A loop proline, flanked by an aspartate and a glutamate, marked the site on gamma-glutamylcyclotransferase from the TACK group that was addressed here with an antibody Fv. Neighbouring strands, rich in charged residues, completed the surface. All structures and outcomes below were computed rather than measured, and are plausible but untested predictions.

Target sequence: MSRREHAVLEGFRLEFNKISSQNPREGYANIVRDPESVVEGILYEIEESDLRKLDKFKGYPSHYRRTRVYVKLDNGERVEAITYIAQPEKVKSGLRPSKEYLSHLLRGSDLLSKEYCEKLKRIPTL

Starting Fv: VH: QVQLQQPGAELVKPGASVKLSCKASGYTSTSYTDHWVKQRPGRGLEWIGRIKPEDGKTKYNEKFKSKATLTVDKPSSTAYMQLSSLTSEDSAVYYCARLHYDDSLIYLYWGQGTTLTVSS VL: QAVVTQESALTTSPGETVTLTCRSSTGAVDEGNYANWVQEKPDHLFTGLIGGTSDRIPGVPARFSGSLIGDKAALTITGAQTEDEAIYFCALILNSALVFGGGTKLTVL

The predicted pose of the binder on its target:
Amino acid sequence: MSRREHAVLEGFRLEFNKISSQNPREGYANIVRDPESVVEGILYEIEESDLRKLDKFKGYPSHYRRTRVYVKLDNGERVEAITYIAQPEKVKSGLRPSKEYLSHLLRGSDLLSKEYCEKLKRIPTL
Amino acid sequence: QVQLQQPGAELVKPGASVKLSCKASGYTSTSYTDHWVKQRPGRGLEWIGRIKPEDGKTKYNEKFKSKATLTVDKPSSTAYMQLSSLTSEDSAVYYCARLHYDDSLIYLYWGQGTTLTVSS
Amino acid sequence: QAVVTQESALTTSPGETVTLTCRSSTGAVDEGNYANWVQEKPDHLFTGLIGGTSDRIPGVPARFSGSLIGDKAALTITGAQTEDEAIYFCALILNSALVFGGGTKLTVL
Repeated sequence: MSRREHAVLEGFRLEFNKISSQNPREGYANIVRDPESVVEGILYEIEESDLRKLDKFKGYPSHYRRTRVYVKLDNGERVEAITYIAQPEKVKSGLRPSKEYLSHLLRGSDLLSKEYCEKLKRIPTL
Repeated sequence: QVQLQQPGAELVKPGASVKLSCKASGYTSTSYTDHWVKQRPGRGLEWIGRIKPEDGKTKYNEKFKSKATLTVDKPSSTAYMQLSSLTSEDSAVYYCARLHYDDSLIYLYWGQGTTLTVSS
Repeated sequence: QAVVTQESALTTSPGETVTLTCRSSTGAVDEGNYANWVQEKPDHLFTGLIGGTSDRIPGVPARFSGSLIGDKAALTITGAQTEDEAIYFCALILNSALVFGGGTKLTVL
């Protein structure tokens, strides 16, 4: 019914450079182009109504855009998925996630590799 | 403008080793990788491998793992490829190419190539 | 062992629009494959045209454009010129390696 699998997005890097309208020092998650990096994540199968809720939460289309990417599963299969990328005008360098925001991401990281999780834990916060 | 300078030609004997150079000038970016490509007549282009100058980490095409060794010298902005145990199959044009991925643009700059001739 | 496939040859005329394609054996080409287009002219003269799927390299004429069309990367030459007669290689980044197509020989008559 619902799908929840470890997936790897090649050619991108995770950054926290999407601006917050509430706190000028806070950055939210974004993926940036980097042919030498990967992003680890979780592939979900969701219904259309859930996509609308995610759109609302992400502030699509004003803050993020949707894009189609291929992610690699642990069995080597490549699967088409939708992800969000911050609009260029919503990106700023020098931002940091809040401790609370990062802790929420880490709670969803149970399927990620140990190495990647350790990398996430080292991210500087506000 | 970025320029990648390679010697035009090298002549070597079978069984020897050669170290091909690729010197970069006019470049200030910190996000790039240096790639090496082999071209033989009628054979298209073959990727040999790449090196990240920032930390010296390499990745090789499996076909070339025992043939090629990639290094960089940061102070001189020069990348090197050493080819060992040369045979006539190694006679080719060898290109260095720099993949620039600093911000908004992701593209390859090409050197003009070194023609390597392995002749007894 | 990813394979990248291009048309072996195409013929066009001055002023015409021609599109070259680039397909991957691993599945549809997307922005994460960073399609690059390179022009080879006689005496191994290599000139980069397009990187990152659609980014024109500085100094490249505006008649060259890159895109994704269906499952493929594409190079479009709008208003081909006689000097565009060349071999065009596509390169994709697949599993952190560059994989080259066999090249398309473009003839402009």

Numbering is sequential along each chain, and antibody residues are marked VH or VL. Each candidate was made from, and compared with, the best design so far, termed the parent.

## Candidate 1

VL Gly27Asp/Ser96Ala left the modelled interface essentially unchanged. In CDR-L1, VL Gly27 had only grazed target Arg78, whereas the aspartate packed against it and formed a salt bridge. However, the backbone hydrogen bond from VL Thr26 to that arginine was lost, so one polar interaction may simply have replaced another. In CDR-L3, VL Ala96 remained marginal to the target loop, like the serine before it. The parent was retained.

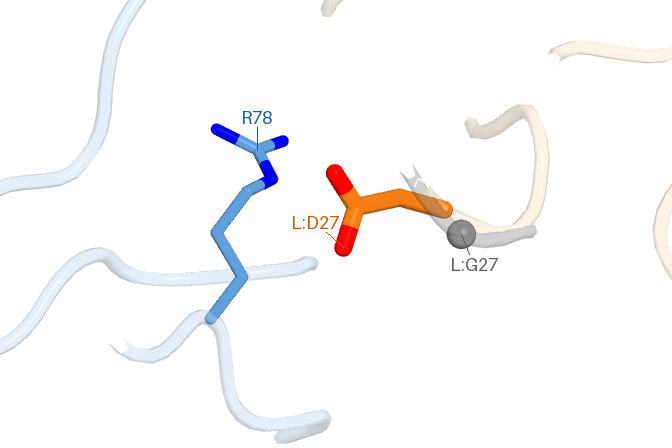
VL Gly27Asp beside target Arg78, with the old side chain in gray, the new one in orange and target residues in blue. Each close-up shows one of several predicted models, with close polar atoms joined by dashes; the discussion ignores those that don't recur across predictions.

## Candidate 2

With VL Tyr34Asp, the modelled interface deteriorated. This CDR-L1 tyrosine had packed against target Gly11, Arg33 and Pro35 and hydrogen-bonded to the backbone of target Gly11 and Asp34. The variant could not be placed reliably on the target. A carboxylate may be poorly suited to a position so near backbone carbonyls and an acidic loop. The substitution was discarded.

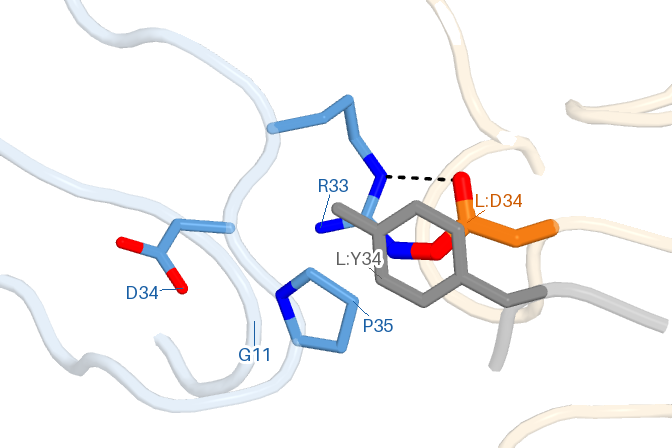
VL Tyr34Asp with target Gly11, Arg33, Asp34 and Pro35.

## Candidate 3

VL Gly27Leu/Asp55Gln made no appreciable difference to the prediction. VL Leu27 packed against target Tyr70 and Arg78, and VL Ser96 gained a hydrogen bond to target Glu36. Against this, VL Gln55 in CDR-L2 gave up the aspartate's salt bridge to target Arg33, VL Thr26 again lost its hydrogen bond, and VL Asp30 ceased to pack on target Tyr70. Gains and losses apparently cancelled, and the parent stood.

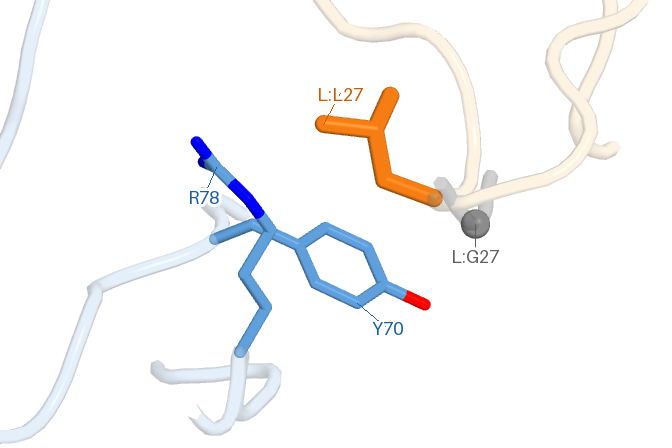
VL Gly27Leu with target Tyr70 and Arg78.

## Candidate 4

VL Tyr34Ala/Asn95Ile improved the modelled interface greatly. VL Ala34 kept none of the tyrosine's contacts, while VL Ile95 in CDR-L3 packed against target Glu10, which the asparagine had only brushed. New hydrogen bonds joined VH Ser104 to the target Arg33 backbone, VL Glu31 to target Thr67, and the VL Ser96 backbone to that of target Pro35.

Removing the ring may have let the surrounding loops settle against the target, without introducing the charge that aspartate had brought. Neither substitution was tested alone, so the gain could not be assigned to one. This candidate became the parent.

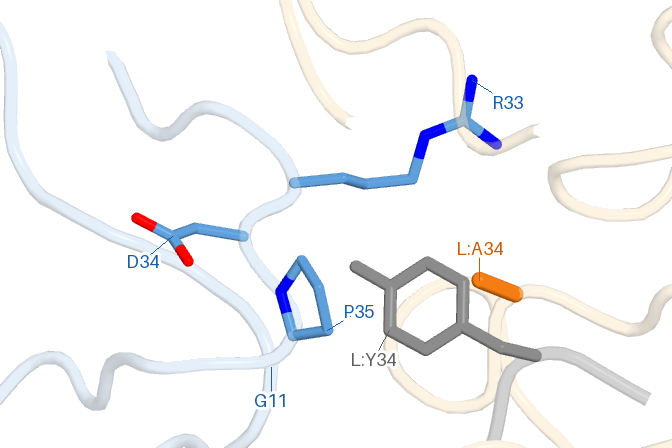
VL Tyr34Ala with target Gly11, Arg33, Asp34 and Pro35.

## Candidate 5

VL Ala28Lys was expected neither to help nor to hurt. Both residues packed against target Tyr70 from CDR-L1, and the longer, charged side chain found no additional partner. It was not carried forward.

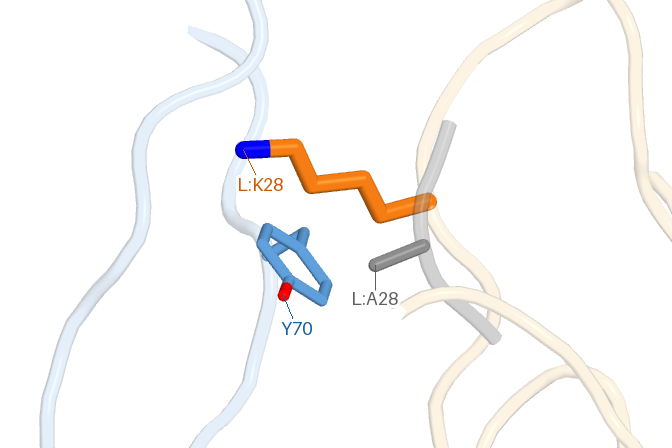
VL Ala28Lys beside target Tyr70.

## Candidate 6

The modelled interface deteriorated sharply with VH Leu99Ala, and no dependable binding mode remained. In the parent, this CDR-H3 leucine packed against target Pro35. A proline ring offers a compact nonpolar surface, which alanine was probably too short to reach. The leucine was kept.

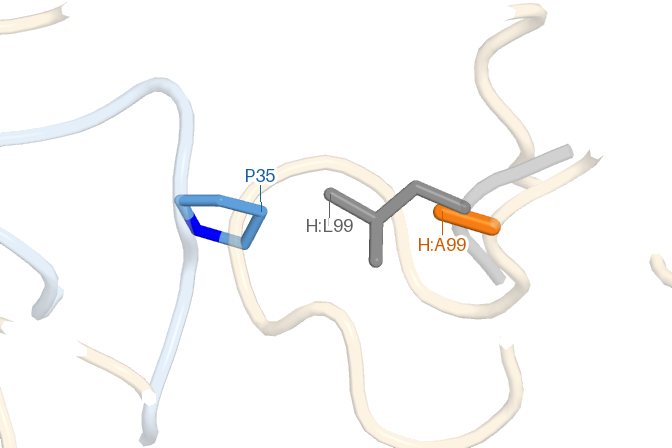
VH Leu99Ala, overlaid on the parent's pose, with target Pro35.

## Candidate 7

VH Thr33Tyr was expected to hurt severely. The CDR-H1 threonine had packed against target Glu36, which also formed a salt bridge with VH Arg50. With tyrosine, the position of the Fv became uncertain, suggesting that the large ring crowded the space occupied by the glutamate. The parent was unchanged.

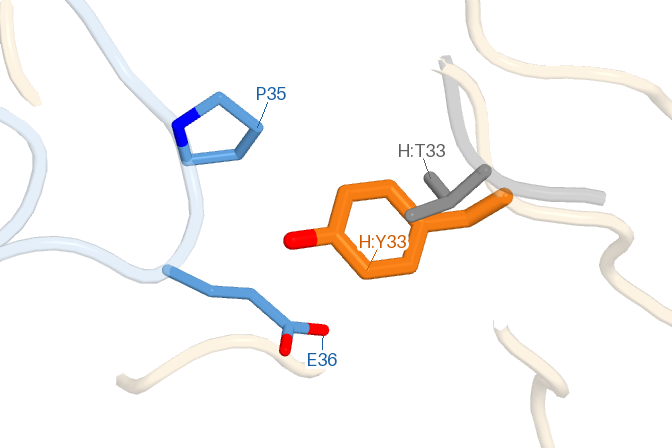
VH Thr33Tyr with target Pro35 and Glu36.

## Candidate 8

VL Asp30Met improved the modelled interface. The CDR-L1 aspartate had packed against target Val69 and Tyr70 and hydrogen-bonded to the backbone of the latter. Methionine gave up that bond but extended the packing to target Arg68 and Glu80. A flexible, nonpolar side chain plausibly suited this strand surface, where even charged residues offer aliphatic stems to lie against.

Nearby, VL Ala28 exchanged its packing on target Tyr70 for a backbone hydrogen bond. Further hydrogen bonds linked the VL Glu31 backbone to target Arg33 and the VL Ser96 side chain to the target Pro35 backbone. The substitution was carried forward.

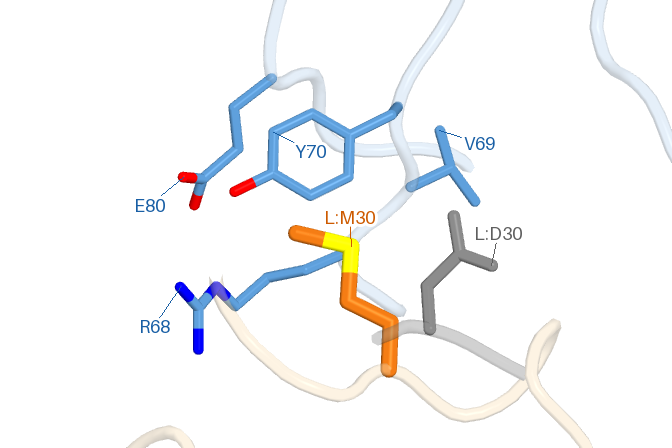
VL Asp30Met with target Arg68, Val69, Tyr70 and Glu80.

## Candidate 9

Combining VH Thr33Asp with VL Asp55Ser made the modelled interface deteriorate markedly, leaving no credible pose. The first substitution put a negative charge where threonine had packed on target Glu36, and the second removed the carboxylate paired with target Arg33. Because candidate 3 had tolerated loss of that salt bridge, repulsion at VH position 33 seemed the likelier cause, although it was not isolated. Neither was adopted.

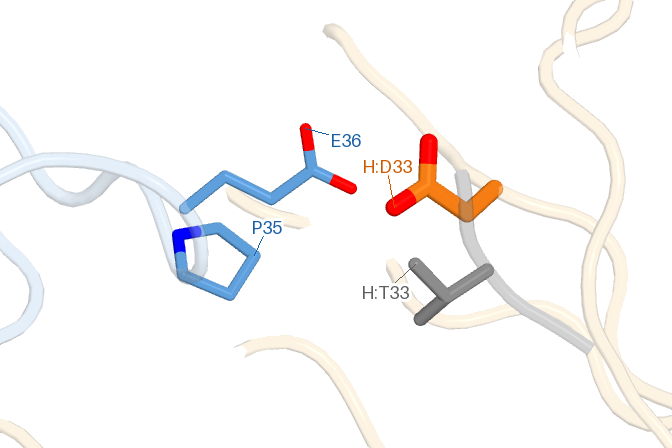
VH Thr33Asp with target Pro35 and Glu36.

## Candidate 10

For VL Thr53Asp, the predicted outcome was about the same as for the parent. The CDR-L2 threonine had made only glancing contact with target Arg33, whereas aspartate formed a salt bridge. That arginine was already paired with VL Asp55, so another carboxylate may have had little to add. The threonine stayed.

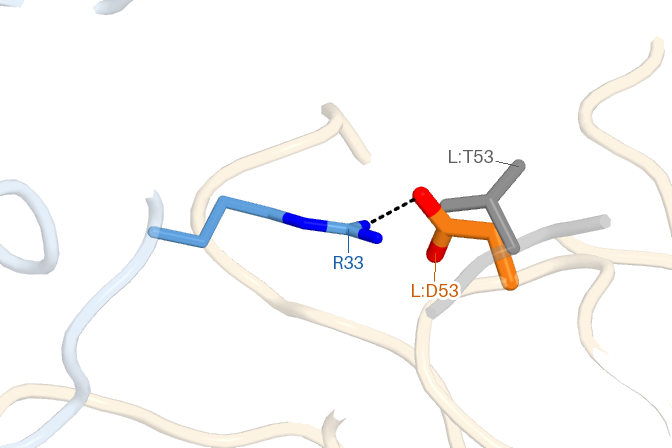
VL Thr53Asp beside target Arg33.

## Candidate 11

VH Arg50Trp/Tyr101Val was expected to hurt substantially, and the complex could no longer be modelled with confidence. VH Arg50 in CDR-H2 had supplied the countercharge for target Glu36, while VH Tyr101 in CDR-H3 had lain across target Asp34, Pro35 and Glu36. Tryptophan cannot form a salt bridge, and valine offers far less surface than tyrosine. Either loss, or both, could have been responsible. The parent was retained.

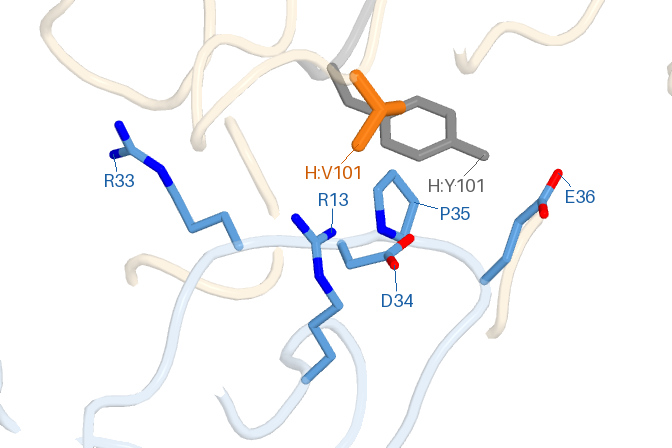
VH Tyr101Val with target Arg13, Arg33, Asp34, Pro35 and Glu36.

## Candidate 12

The modelled interface improved with VL Ser96Arg. The serine side chain had hydrogen-bonded to target Glu36 and to the backbone of target Pro35. Arginine instead packed along target Glu36 and hydrogen-bonded to its backbone, while preserving the main-chain bond to target Pro35. The adjacent VL Ile95 also gained packing on target Glu36 and Ser37. No salt bridge to the glutamate appeared, so the benefit probably came from reach and closer enclosure of the loop. This became the new parent.

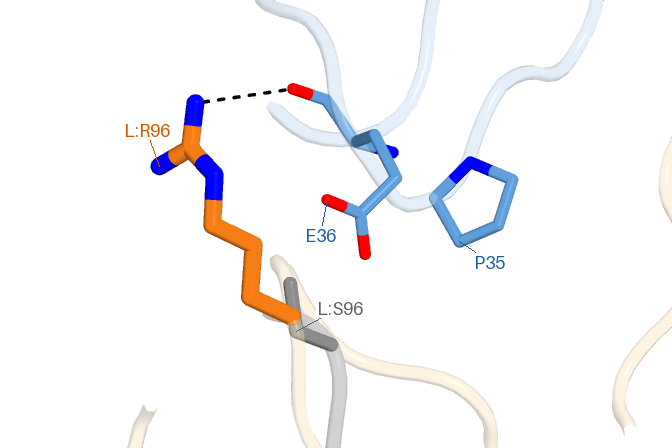
VL Ser96Arg with target Pro35 and Glu36.

## Candidate 13

VH Leu99Gln caused the modelled interface to deteriorate steeply. The leucine's packing on target Pro35 gave way to an ill-defined pose. Glutamine is similar in size but polar, so, taken with the alanine result, this suggested that the position needed both bulk and hydrophobicity. The substitution was rejected.

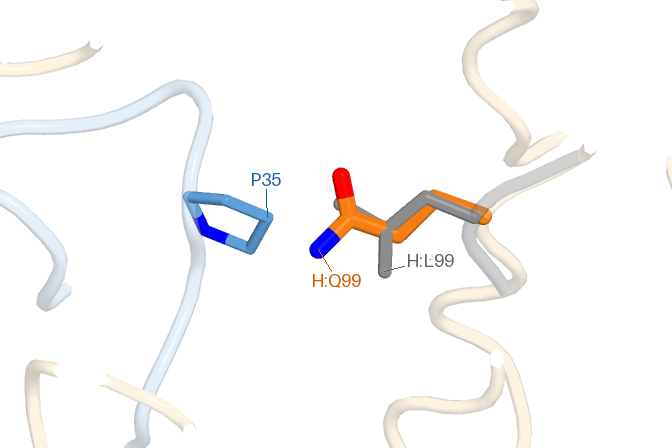
VH Leu99Gln, superimposed on the parent's pose, with target Pro35.

## Candidate 14

VL Arg96Thr was expected to hurt. Threonine held no stable contact with the target, forfeiting the arginine's interactions with target Pro35 and Glu36. Backbone hydrogen bonds from VL Thr26 to target Arg78 and from VL Glu31 to target Arg33 also disappeared, as did VL Ile95 packing on target Glu10. Since the smaller serine had engaged the loop, branching near the backbone may have mattered as well as lost reach. The arginine was kept.

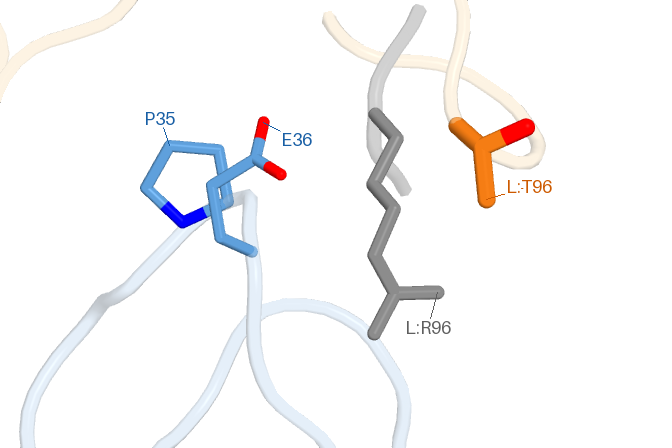
VL Arg96Thr with target Pro35 and Glu36.

## Final design and requirements of the site

The best design was candidate 12, carrying VL Asp30Met/Tyr34Ala/Asn95Ile/Ser96Arg. Its interface was confidently modelled and greatly improved over the start.

Final Fv: VH: QVQLQQPGAELVKPGASVKLSCKASGYTSTSYTDHWVKQRPGRGLEWIGRIKPEDGKTKYNEKFKSKATLTVDKPSSTAYMQLSSLTSEDSAVYYCARLHYDDSLIYLYWGQGTTLTVSS VL: QAVVTQESALTTSPGETVTLTCRSSTGAVMEGNAANWVQEKPDHLFTGLIGGTSDRIPGVPARFSGSLIGDKAALTITGAQTEDEAIYFCALILIRALVFGGGTKLTVL

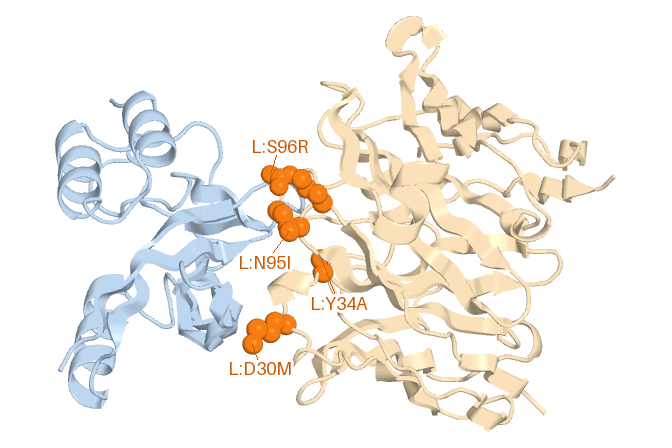
The final complex, with the target in pale blue, the Fv in pale orange and side chains that differ from the start as orange spheres.

The predictions favored close enclosure of the target loop at Pro35 and Glu36. The proline was best served by a bulky hydrophobe at VH Leu99, accompanied by VH Tyr101 and VL Ile93. The glutamate was held by compact, uncharged VH Thr33, cationic VH Arg50 and the long side chain of VL Arg96. Small VL Ala34 and hydrophobic VL Ile95 were favored as a pair, and nonpolar VL Met30 suited the strand around target Tyr70. Target Arg33 was engaged by VH Ser104 and Ile106 and by VL Glu31, Gly52 and Asp55.

Additional salt bridges to target Arg33 or Arg78 brought no predicted gain. The predictions argued against small or polar residues at VH position 99, a large ring or probably an acid at VH position 33, joint replacement of VH Arg50 and Tyr101, aspartate at VL position 34, and threonine at VL position 96.